Designing a minibinder for flavodoxin

The target is flavodoxin from Holzapfeliella floricola, a member of a family of small electron-carrying proteins. The site consists largely of loops, flanked by helices, and offers aromatic side chains alongside exposed backbone.

Target sequence: MIHNNKKFSSSTLILYFSVFGTTKTAANKLSNKIKAPVIEIIPEKPYPKNYDLTVKMAREQLNKQIHPKIKHNIKNINIYDTIYIGYPTWWQQPPLIIHSLFDEFDFDGKAIIPFTTSMSTPISESQPIINELAELNHAKVKTGFIYTGLDSLNNQS

Starting binder, 85 residues: MSGKYSLFPEKDVKRALELIAAGGLTLEQVKEYAETHDEEAVFKLLDRIFSSIKDKKDANILAEFLAQNVSNDLIQSYLEWKKSQ

Predicted structure:
């Protein structure tokens, strides 16, 4: 099959998890910039829209080390050599669903580039967990980055 | 976390509230204004708060805080409006 043997402009996939939209915005802008497809990491049990209830659910997952199950919406990860993984930084860490991502999919031989949205927490706080997950899965992790979309603010006014 | 159910460091939540207060407002007042005024009026309110912030880190702290506690769509729309000014 000719289509199966040729990767067009991208062998790169963007995966992201987002509850309140800031990481979704980051992932979509990255997709436009690098011309790569983007797929949301969606938990089987959705987080509530209410912020306080989300915090309660996320705190329970952290305290009990619960890796929430991912919906079956992510297909064909095999065909990509490079995977961007986007997440909000929660309590200086990736959310537990990022652990679930590495539990449920095979990243052997792939390059992993994390990116995060946060208030002030640098990616260096969460990157060591991504590095460990990648290493345990025989993936090559690269230095990640924080996404901010604030260029339009012109804070020099 | 003293932010009463915050996903983020206490220092960041405190800083975001301080930045809003420097604009003469509380988080609840920003929320109420966003619900009761048209889009441009809300953008001008946000611009008053954001324009007084000189540090890029502080601006991001506030933008992320408001995206989560008010609306990401509103913050992204404001940023697009600001880009057009």
């Amino acid at each position: 099959m000719i289509h199966n043997n040729k990767k067009f402009s991208s062998s790169t996939l963007i995966l992201y998890f987002s509850v309140f939209g800031t990481t979704k915005t980051a992932a979509n802008k990255l997709s436009n910039k690098i011309k790569a497809p983007v797929i949301e990491i969606i938990p089987e049990k959705p987080y509530p829209k209410n912020y306080d209830l989300t915090v309660k659910m996320a705190r329970e997952q952290l305290n009990k080390q619960i890796h929430p199950k991912i919906k079956h919406n992510i297909k064909n990860i095999n065909i990509y050599d490079t995977i961007y993984i986007g997440y909000p930084t929660w309590w200086q860490q990736p959310p537990l669903i990022i652990h679930s991502l590495f539990d449920e999919f095979d990243f052997d031989g792939k390059a992993i580039i994390p990116f995060t949205t946060s208030m002030s927490t640098p990616i260096s706080e969460s990157q060591p967990i991504i590095n460990e997950l990648a290493e345990l899965n025989h993936a090559k992790v690269k230095t990640g980055f924080i996404y901010t979309g604030l260029d339009s603010l012109n804070n020099q006014s | 976390m003293s932010g009463k159910y915050s996903l983020f460091p206490e220092k960041d939540v405190k800083r975001a509230l301080e930045l809003i207060a420097a604009g003469g407002l509380t988080l609840e007042q920003v929320k109420e204004y966003a619900e009761t005024h048209d889009e441009e009026a809300v953008f001008k309110l946000l611009d008053r708060i954001f324009s007084s912030i000189k540090d890029k880190k502080d601006a991001n702290i506030l933008a992320e805080f408001l995206a989560q506690n008010v609306s990401n769509d509103l913050i992204q729309s404001y940023l697009e409006w600001k880009k057009s000014q």

All structures and effects on binding described here are computed estimates, untested by experiment. Each mutant is made from the current lead, initially the starting binder, and compared with it. Mutated positions always belong to the binder.

How is affinity affected by L to D at position 7 and Q to R at position 68? Loop residue L7 nestles among target Y51, V55, W90 and W91, hydrogen bonding through its backbone to Y51 and W91. Q68, in helix 4, rests on target F20 and Y51.

Prediction: Affinity decreases sharply, and the lead stays. R68 keeps the same partners, but D7 only grazes the target and loses the backbone bonds. A charged carboxylate probably suits this hydrophobic patch poorly.

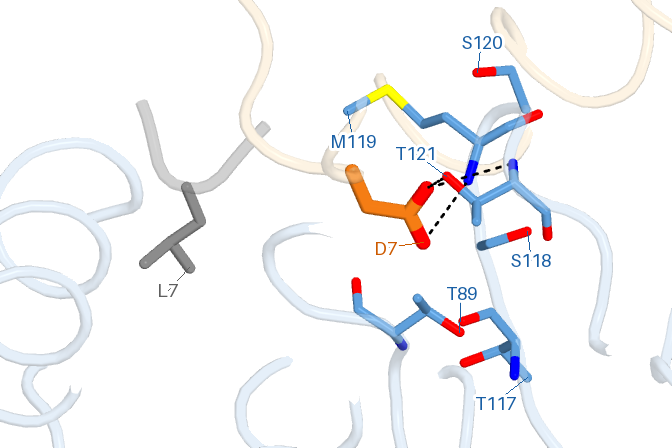
L to D at position 7 near target T89 and M119, with the old binder laid onto the new pose, the old side chain gray, the new one orange and target residues blue. Here and below, any dashes link polar atoms that lie close in one sampled model; the description keeps to bonds found in a majority of the models.

What do A to Y at position 16 and N to S at position 60 do to affinity? A16, in helix 1, brushes target M119. N60, in helix 4, hydrogen bonds to the backbone of target S118 and M119 and touches T148 and L150.

Prediction: They lower it greatly and are dropped. The mutant cannot be placed reliably on the target. Serine may be too short to make asparagine's bonds, or tyrosine may crowd the interface.

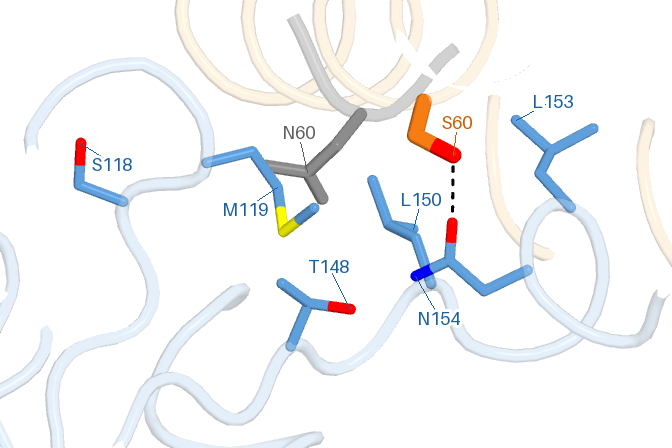
N to S at position 60, with target S118, M119, T148 and L150.

Is the mutant with P to L at position 9 and N to Y at position 60 a stronger binder? Loop residue P9 skims target T121, while N60 holds the backbone of target S118 and M119.

Prediction: No, it is much weaker, so the lead stands. L9 reaches target Q92, and Y60 meets target M119, L150 and L153 and bonds to N154. These gains apparently cannot offset losing N60's bonds and the backbone link between binder L7 and target W91.

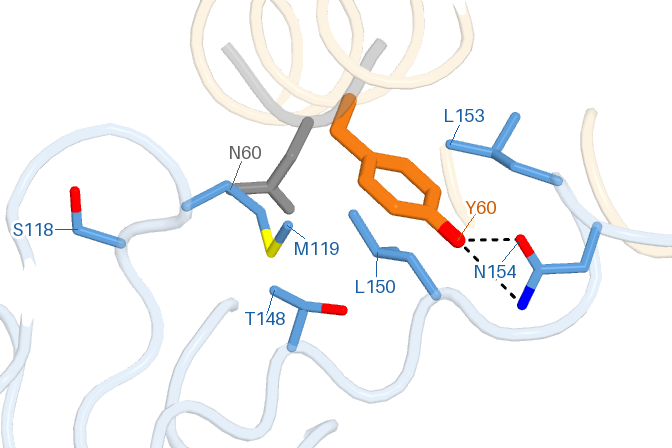
N to Y at position 60, with target M119, L150, L153 and N154.

Tighter or looser binding after M to F at position 1 and K to H at position 83? M1, at the chain's tip, leans on target W91, and K83, in helix 5, on target S152.

Prediction: Neither, really, and the lead is unchanged. H83 still meets target S152, while F1 finds no lasting partner, suggesting that the first residue contributes little.

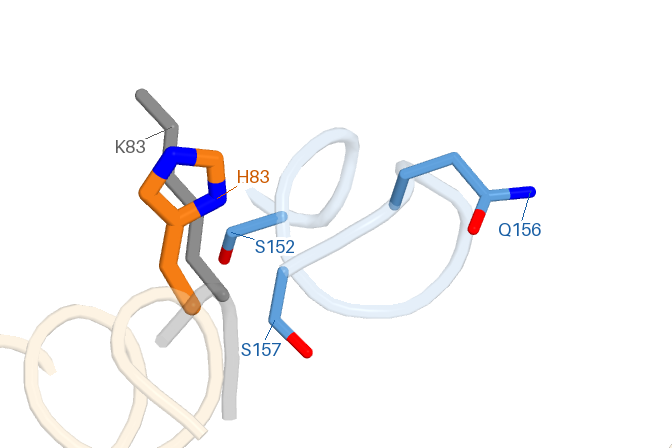
K to H at position 83, with target S152, Q156 and S157.

What is the effect of A to S at position 16 and I to L at position 61? A16 lies at the edge of target M119, and I61, in helix 4, presses against target M119 and S120.

Prediction: Affinity decreases steeply, and neither mutation is kept. S16 remains marginal, and L61 retains only target M119. Binder E64 takes over N60's bonds to the target backbone, so even these modest changes seem to disturb how helix 4 sits.

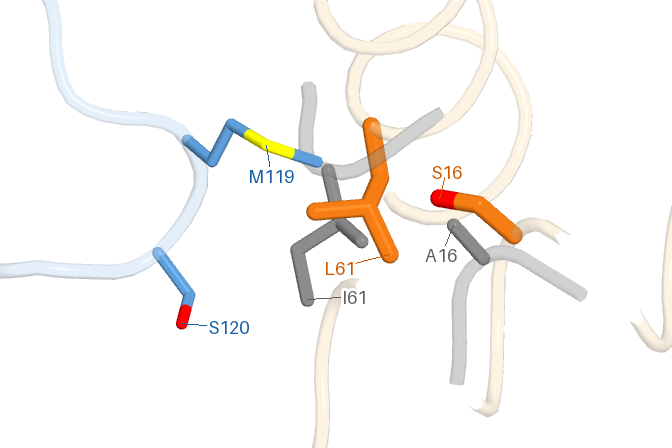
I to L at position 61 and A to S at position 16, with target M119 and S120.

What do Y to G at position 5 and A to L at position 63 do to affinity? Loop residue Y5 lightly touches target Y51 and V55, and A63, in helix 4, just reaches target L150.

Prediction: They lower it, and the lead stays. G5 grazes target V55 and R59. L63 gains target G149 and L153, but binder L79 loses its contact with target L150 and its bond to S152. The leucine may displace helix 5, or glycine may loosen the loop.

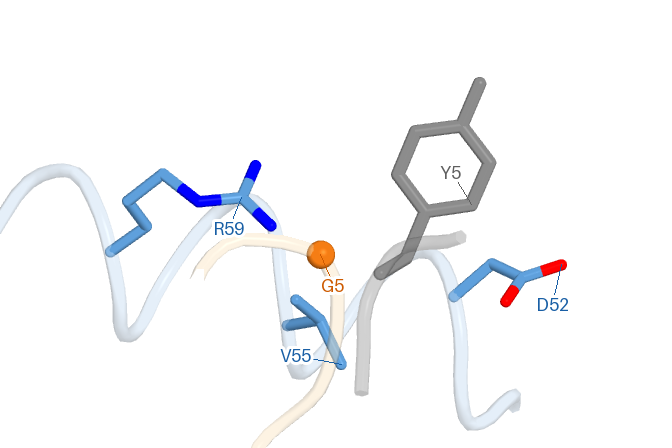
Y to G at position 5, with target D52, V55 and R59.

Do L to M at position 7 and N to V at position 72 make a stronger binder? L7 occupies the target's aromatic patch. N72, in helix 5, lies against target G21 and T22, hydrogen bonding to T25 and the G21 backbone.

Prediction: No, a far weaker one, which is discarded. M7 keeps much of the patch and adds target T54, but loses Y51. V72 touches only target G21, and its side chain cannot hydrogen bond. Either loss could explain the drop.

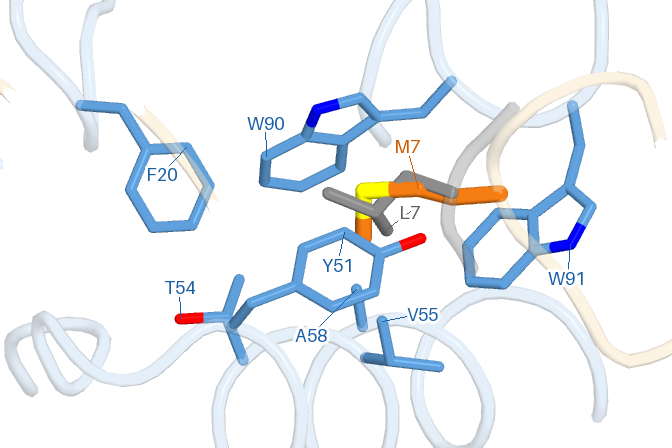
L to M at position 7, with target Y51, T54, V55, W90 and W91.

Tighter or looser after Y to L at position 78 and L to I at position 79? Both helix 5 residues rest on target L153. L79 also meets target L150 and bonds through its backbone to S152.

Prediction: Much looser, so the lead holds. No dependable binding arrangement emerges. Removing a ring and moving a branch closer to the backbone may spoil this helix's fit.

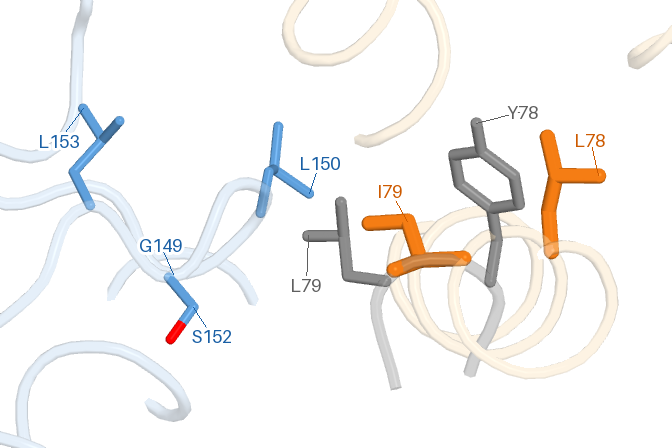
L to I at position 79 and Y to L at position 78, with target L150, S152 and L153.

How does affinity respond to A to P at position 59 and K to E at position 82? A59, in helix 4, skims target L150, L153 and N155. K82, in helix 5, brushes target S152 and L153.

Prediction: It decreases greatly, and both mutations are dropped. The binder's placement becomes uncertain. Proline lacks the backbone hydrogen that helices use and may distort helix 4, though the charge reversal could also matter.

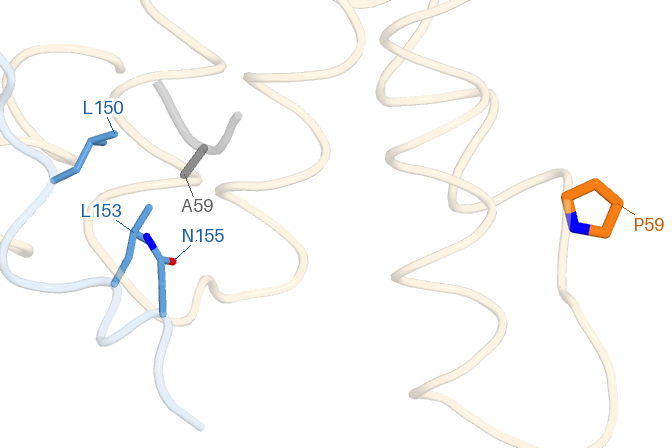
A to P at position 59, with the mutant laid onto the earlier design's pose near target L150, L153 and N155.

What do D to Q at position 12 and F to V at position 50 do to affinity? D12, in helix 1, touches target M119 and S120, hydrogen bonding to the serine's backbone and side chain. F50, in helix 3, contacts target L153.

Prediction: They lower it sharply, leaving the lead in place. With no trustworthy model of the complex, the cause is unclear. Glutamine may miss aspartate's bonding geometry, or valine may leave a cavity.

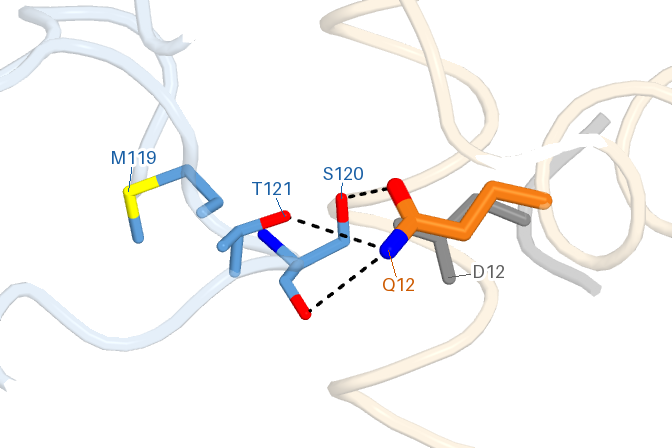
D to Q at position 12, with target M119, S120 and T121.

Is binding stronger with Y to F at position 5 and N to S at position 72? Y5 sits at the fringe of target Y51 and V55, while N72 bridges target G21 and T25.

Prediction: No, it is far weaker, and the lead stays. F5 remains peripheral. S72 bonds to the target F20 backbone instead, and binder Q76 picks up a bond to target T25. Serine is probably too short to reproduce asparagine's bridge.

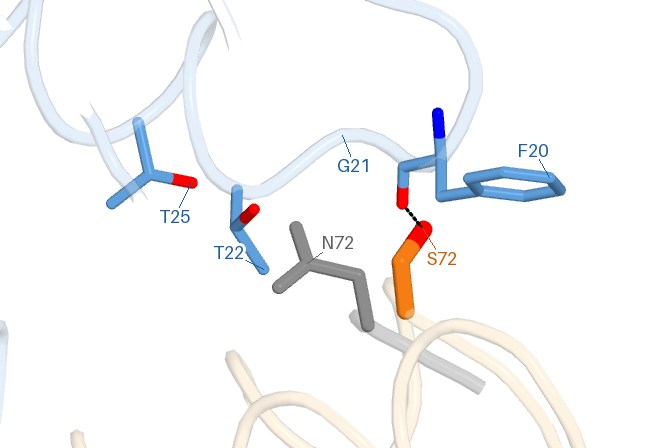
N to S at position 72, with target F20, G21, T22 and T25.

Tighter or looser after Y to V at position 5 and Q to W at position 68? Y5 grazes target Y51 and V55, and Q68 lies against target F20 and Y51.

Prediction: Much looser, so neither is kept. V5 makes little contact. W68 adds target P88 and W90, but binder E64 loses its hold on target T22. The bulky ring may gain contacts at its neighbor's expense.

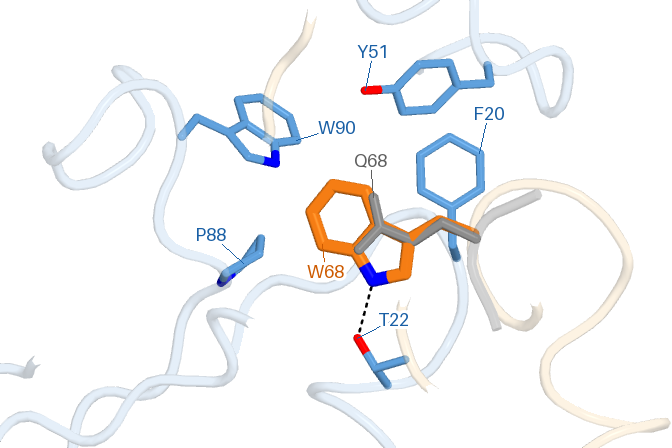
Q to W at position 68, with target F20, T22, Y51, P88 and W90.

What is the effect of F to Y at position 8 and N to H at position 69? Loop residue F8 leans on target M119, and N69, in helix 4, only just reaches target Y51.

Prediction: Affinity increases, and this mutant becomes the current lead. Y8 keeps target M119 and adds W90, while H69 settles against target Y51. Fuller aromatic packing is the likely reason, though neither mutation can be credited alone.

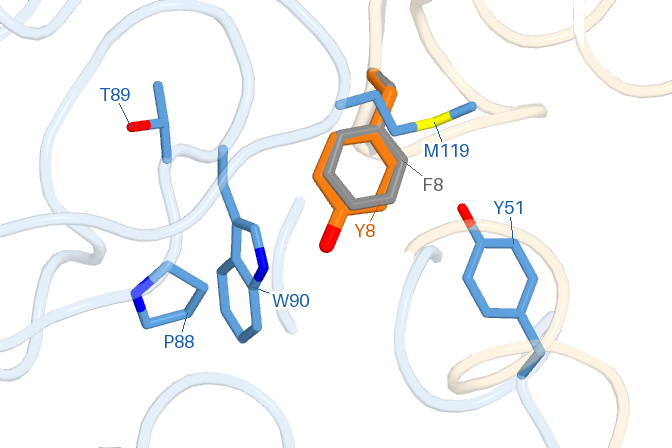
F to Y at position 8, with target Y51, W90 and M119.

What do D to L at position 12 and I to M at position 53 do to affinity? D12 touches target M119 and hydrogen bonds to S120. Loop residue I53 has no consistent target partner.

Prediction: They lower it greatly, and the current lead stands. The mutant has no reliable placement. Leucine's side chain cannot make aspartate's bonds, a plausible cause, although methionine might also disturb the binder's fold.

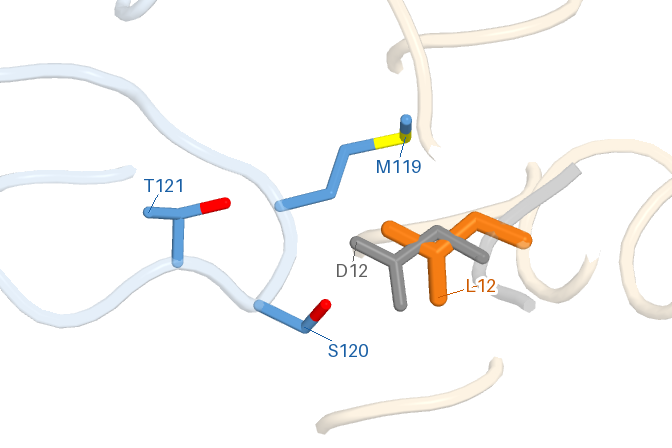
D to L at position 12, with target M119, S120 and T121.

Do K to E at position 4 and S to H at position 51 give a stronger binder? Loop residue K4 skims target V55 and R59, and binder S51, in helix 3, makes no lasting target contact.

Prediction: No, it binds about as well and is not carried forward. E4 only brushes target V55, R59 and W91, and H51 stays unengaged. Both seem too peripheral to matter much.

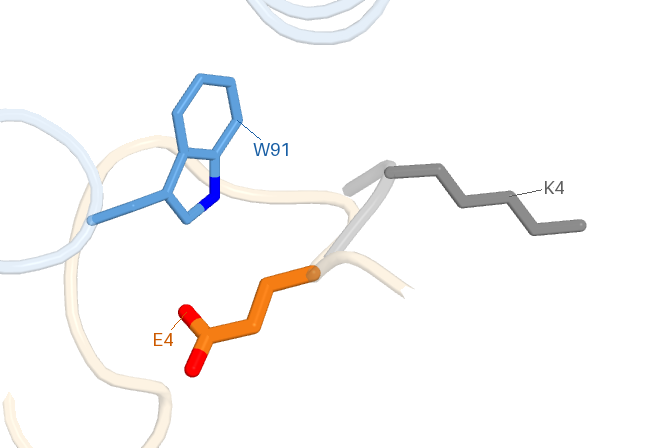
K to E at position 4 near target W91, with the old binder laid onto the new pose.

Tighter or looser after Q to V at position 68 and L to F at position 79? Q68 meets target F20 and Y51. L79 rests on target L150 and L153, with a backbone bond to S152.

Prediction: Tighter, making this the current lead. V68 keeps both aromatic partners, F79 spreads over target L150, S152 and L153 without the backbone bond, and binder Y8 gains target Y51. Compact valine and broad phenylalanine probably fit these largely hydrophobic surfaces, but their contributions cannot be separated.

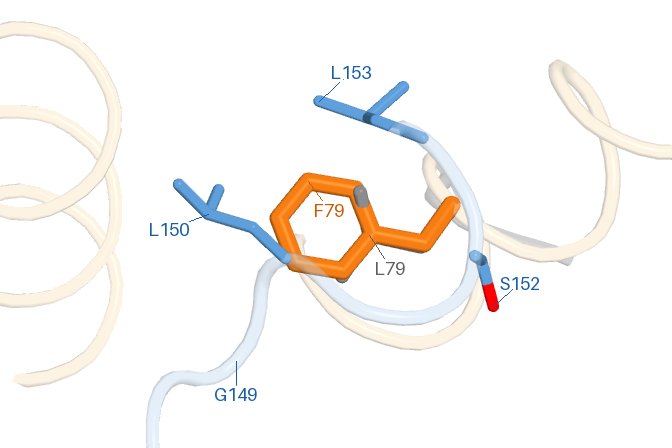
L to F at position 79, with target G149, L150, S152 and L153.

The best design overall carries F to Y at position 8, Q to V at position 68, N to H at position 69 and L to F at position 79. It is predicted to bind far better than the start, with a confidently modeled interface.

Final sequence: MSGKYSLYPEKDVKRALELIAAGGLTLEQVKEYAETHDEEAVFKLLDRIFSSIKDKKDANILAEFLAVHVSNDLIQSYFEWKKSQ

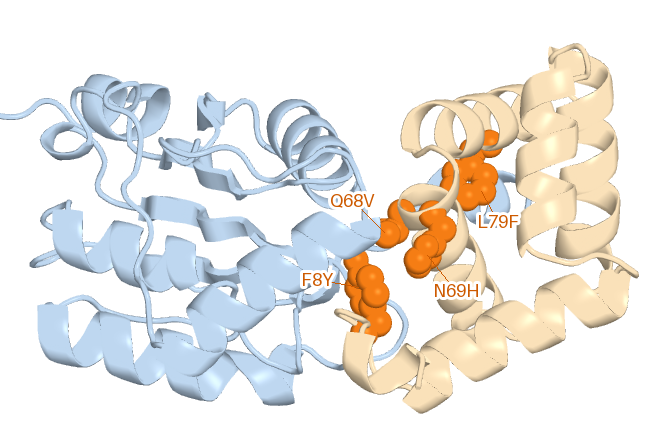
The whole final complex, with the target pale blue, the binder pale orange and side chains that differ from the start as orange spheres.

What does this target want from a binder? Because mutations came in pairs, preferences at single positions are inferences. The predictions favor hydrophobic and aromatic packing around target F20, Y51, W90 and W91, supplied by binder L7, Y8, a compact V68 and H69. Binder I61 and F65 cover target M119, and the ring of binder F79 suits target L150 and L153.

They also favor short polar side chains with precise reach: binder D12 for target S120, N60 for the target S118 and M119 backbone, and N72 for target G21 and T25. Every mutant replacing one of these is predicted to bind far more weakly. The longer binder E64 adds a bond to target T22. The predictions argue against charge at position 7, leucine at 61, proline in helix 4, very large side chains at 68, and extra packing bought at the cost of these polar anchors.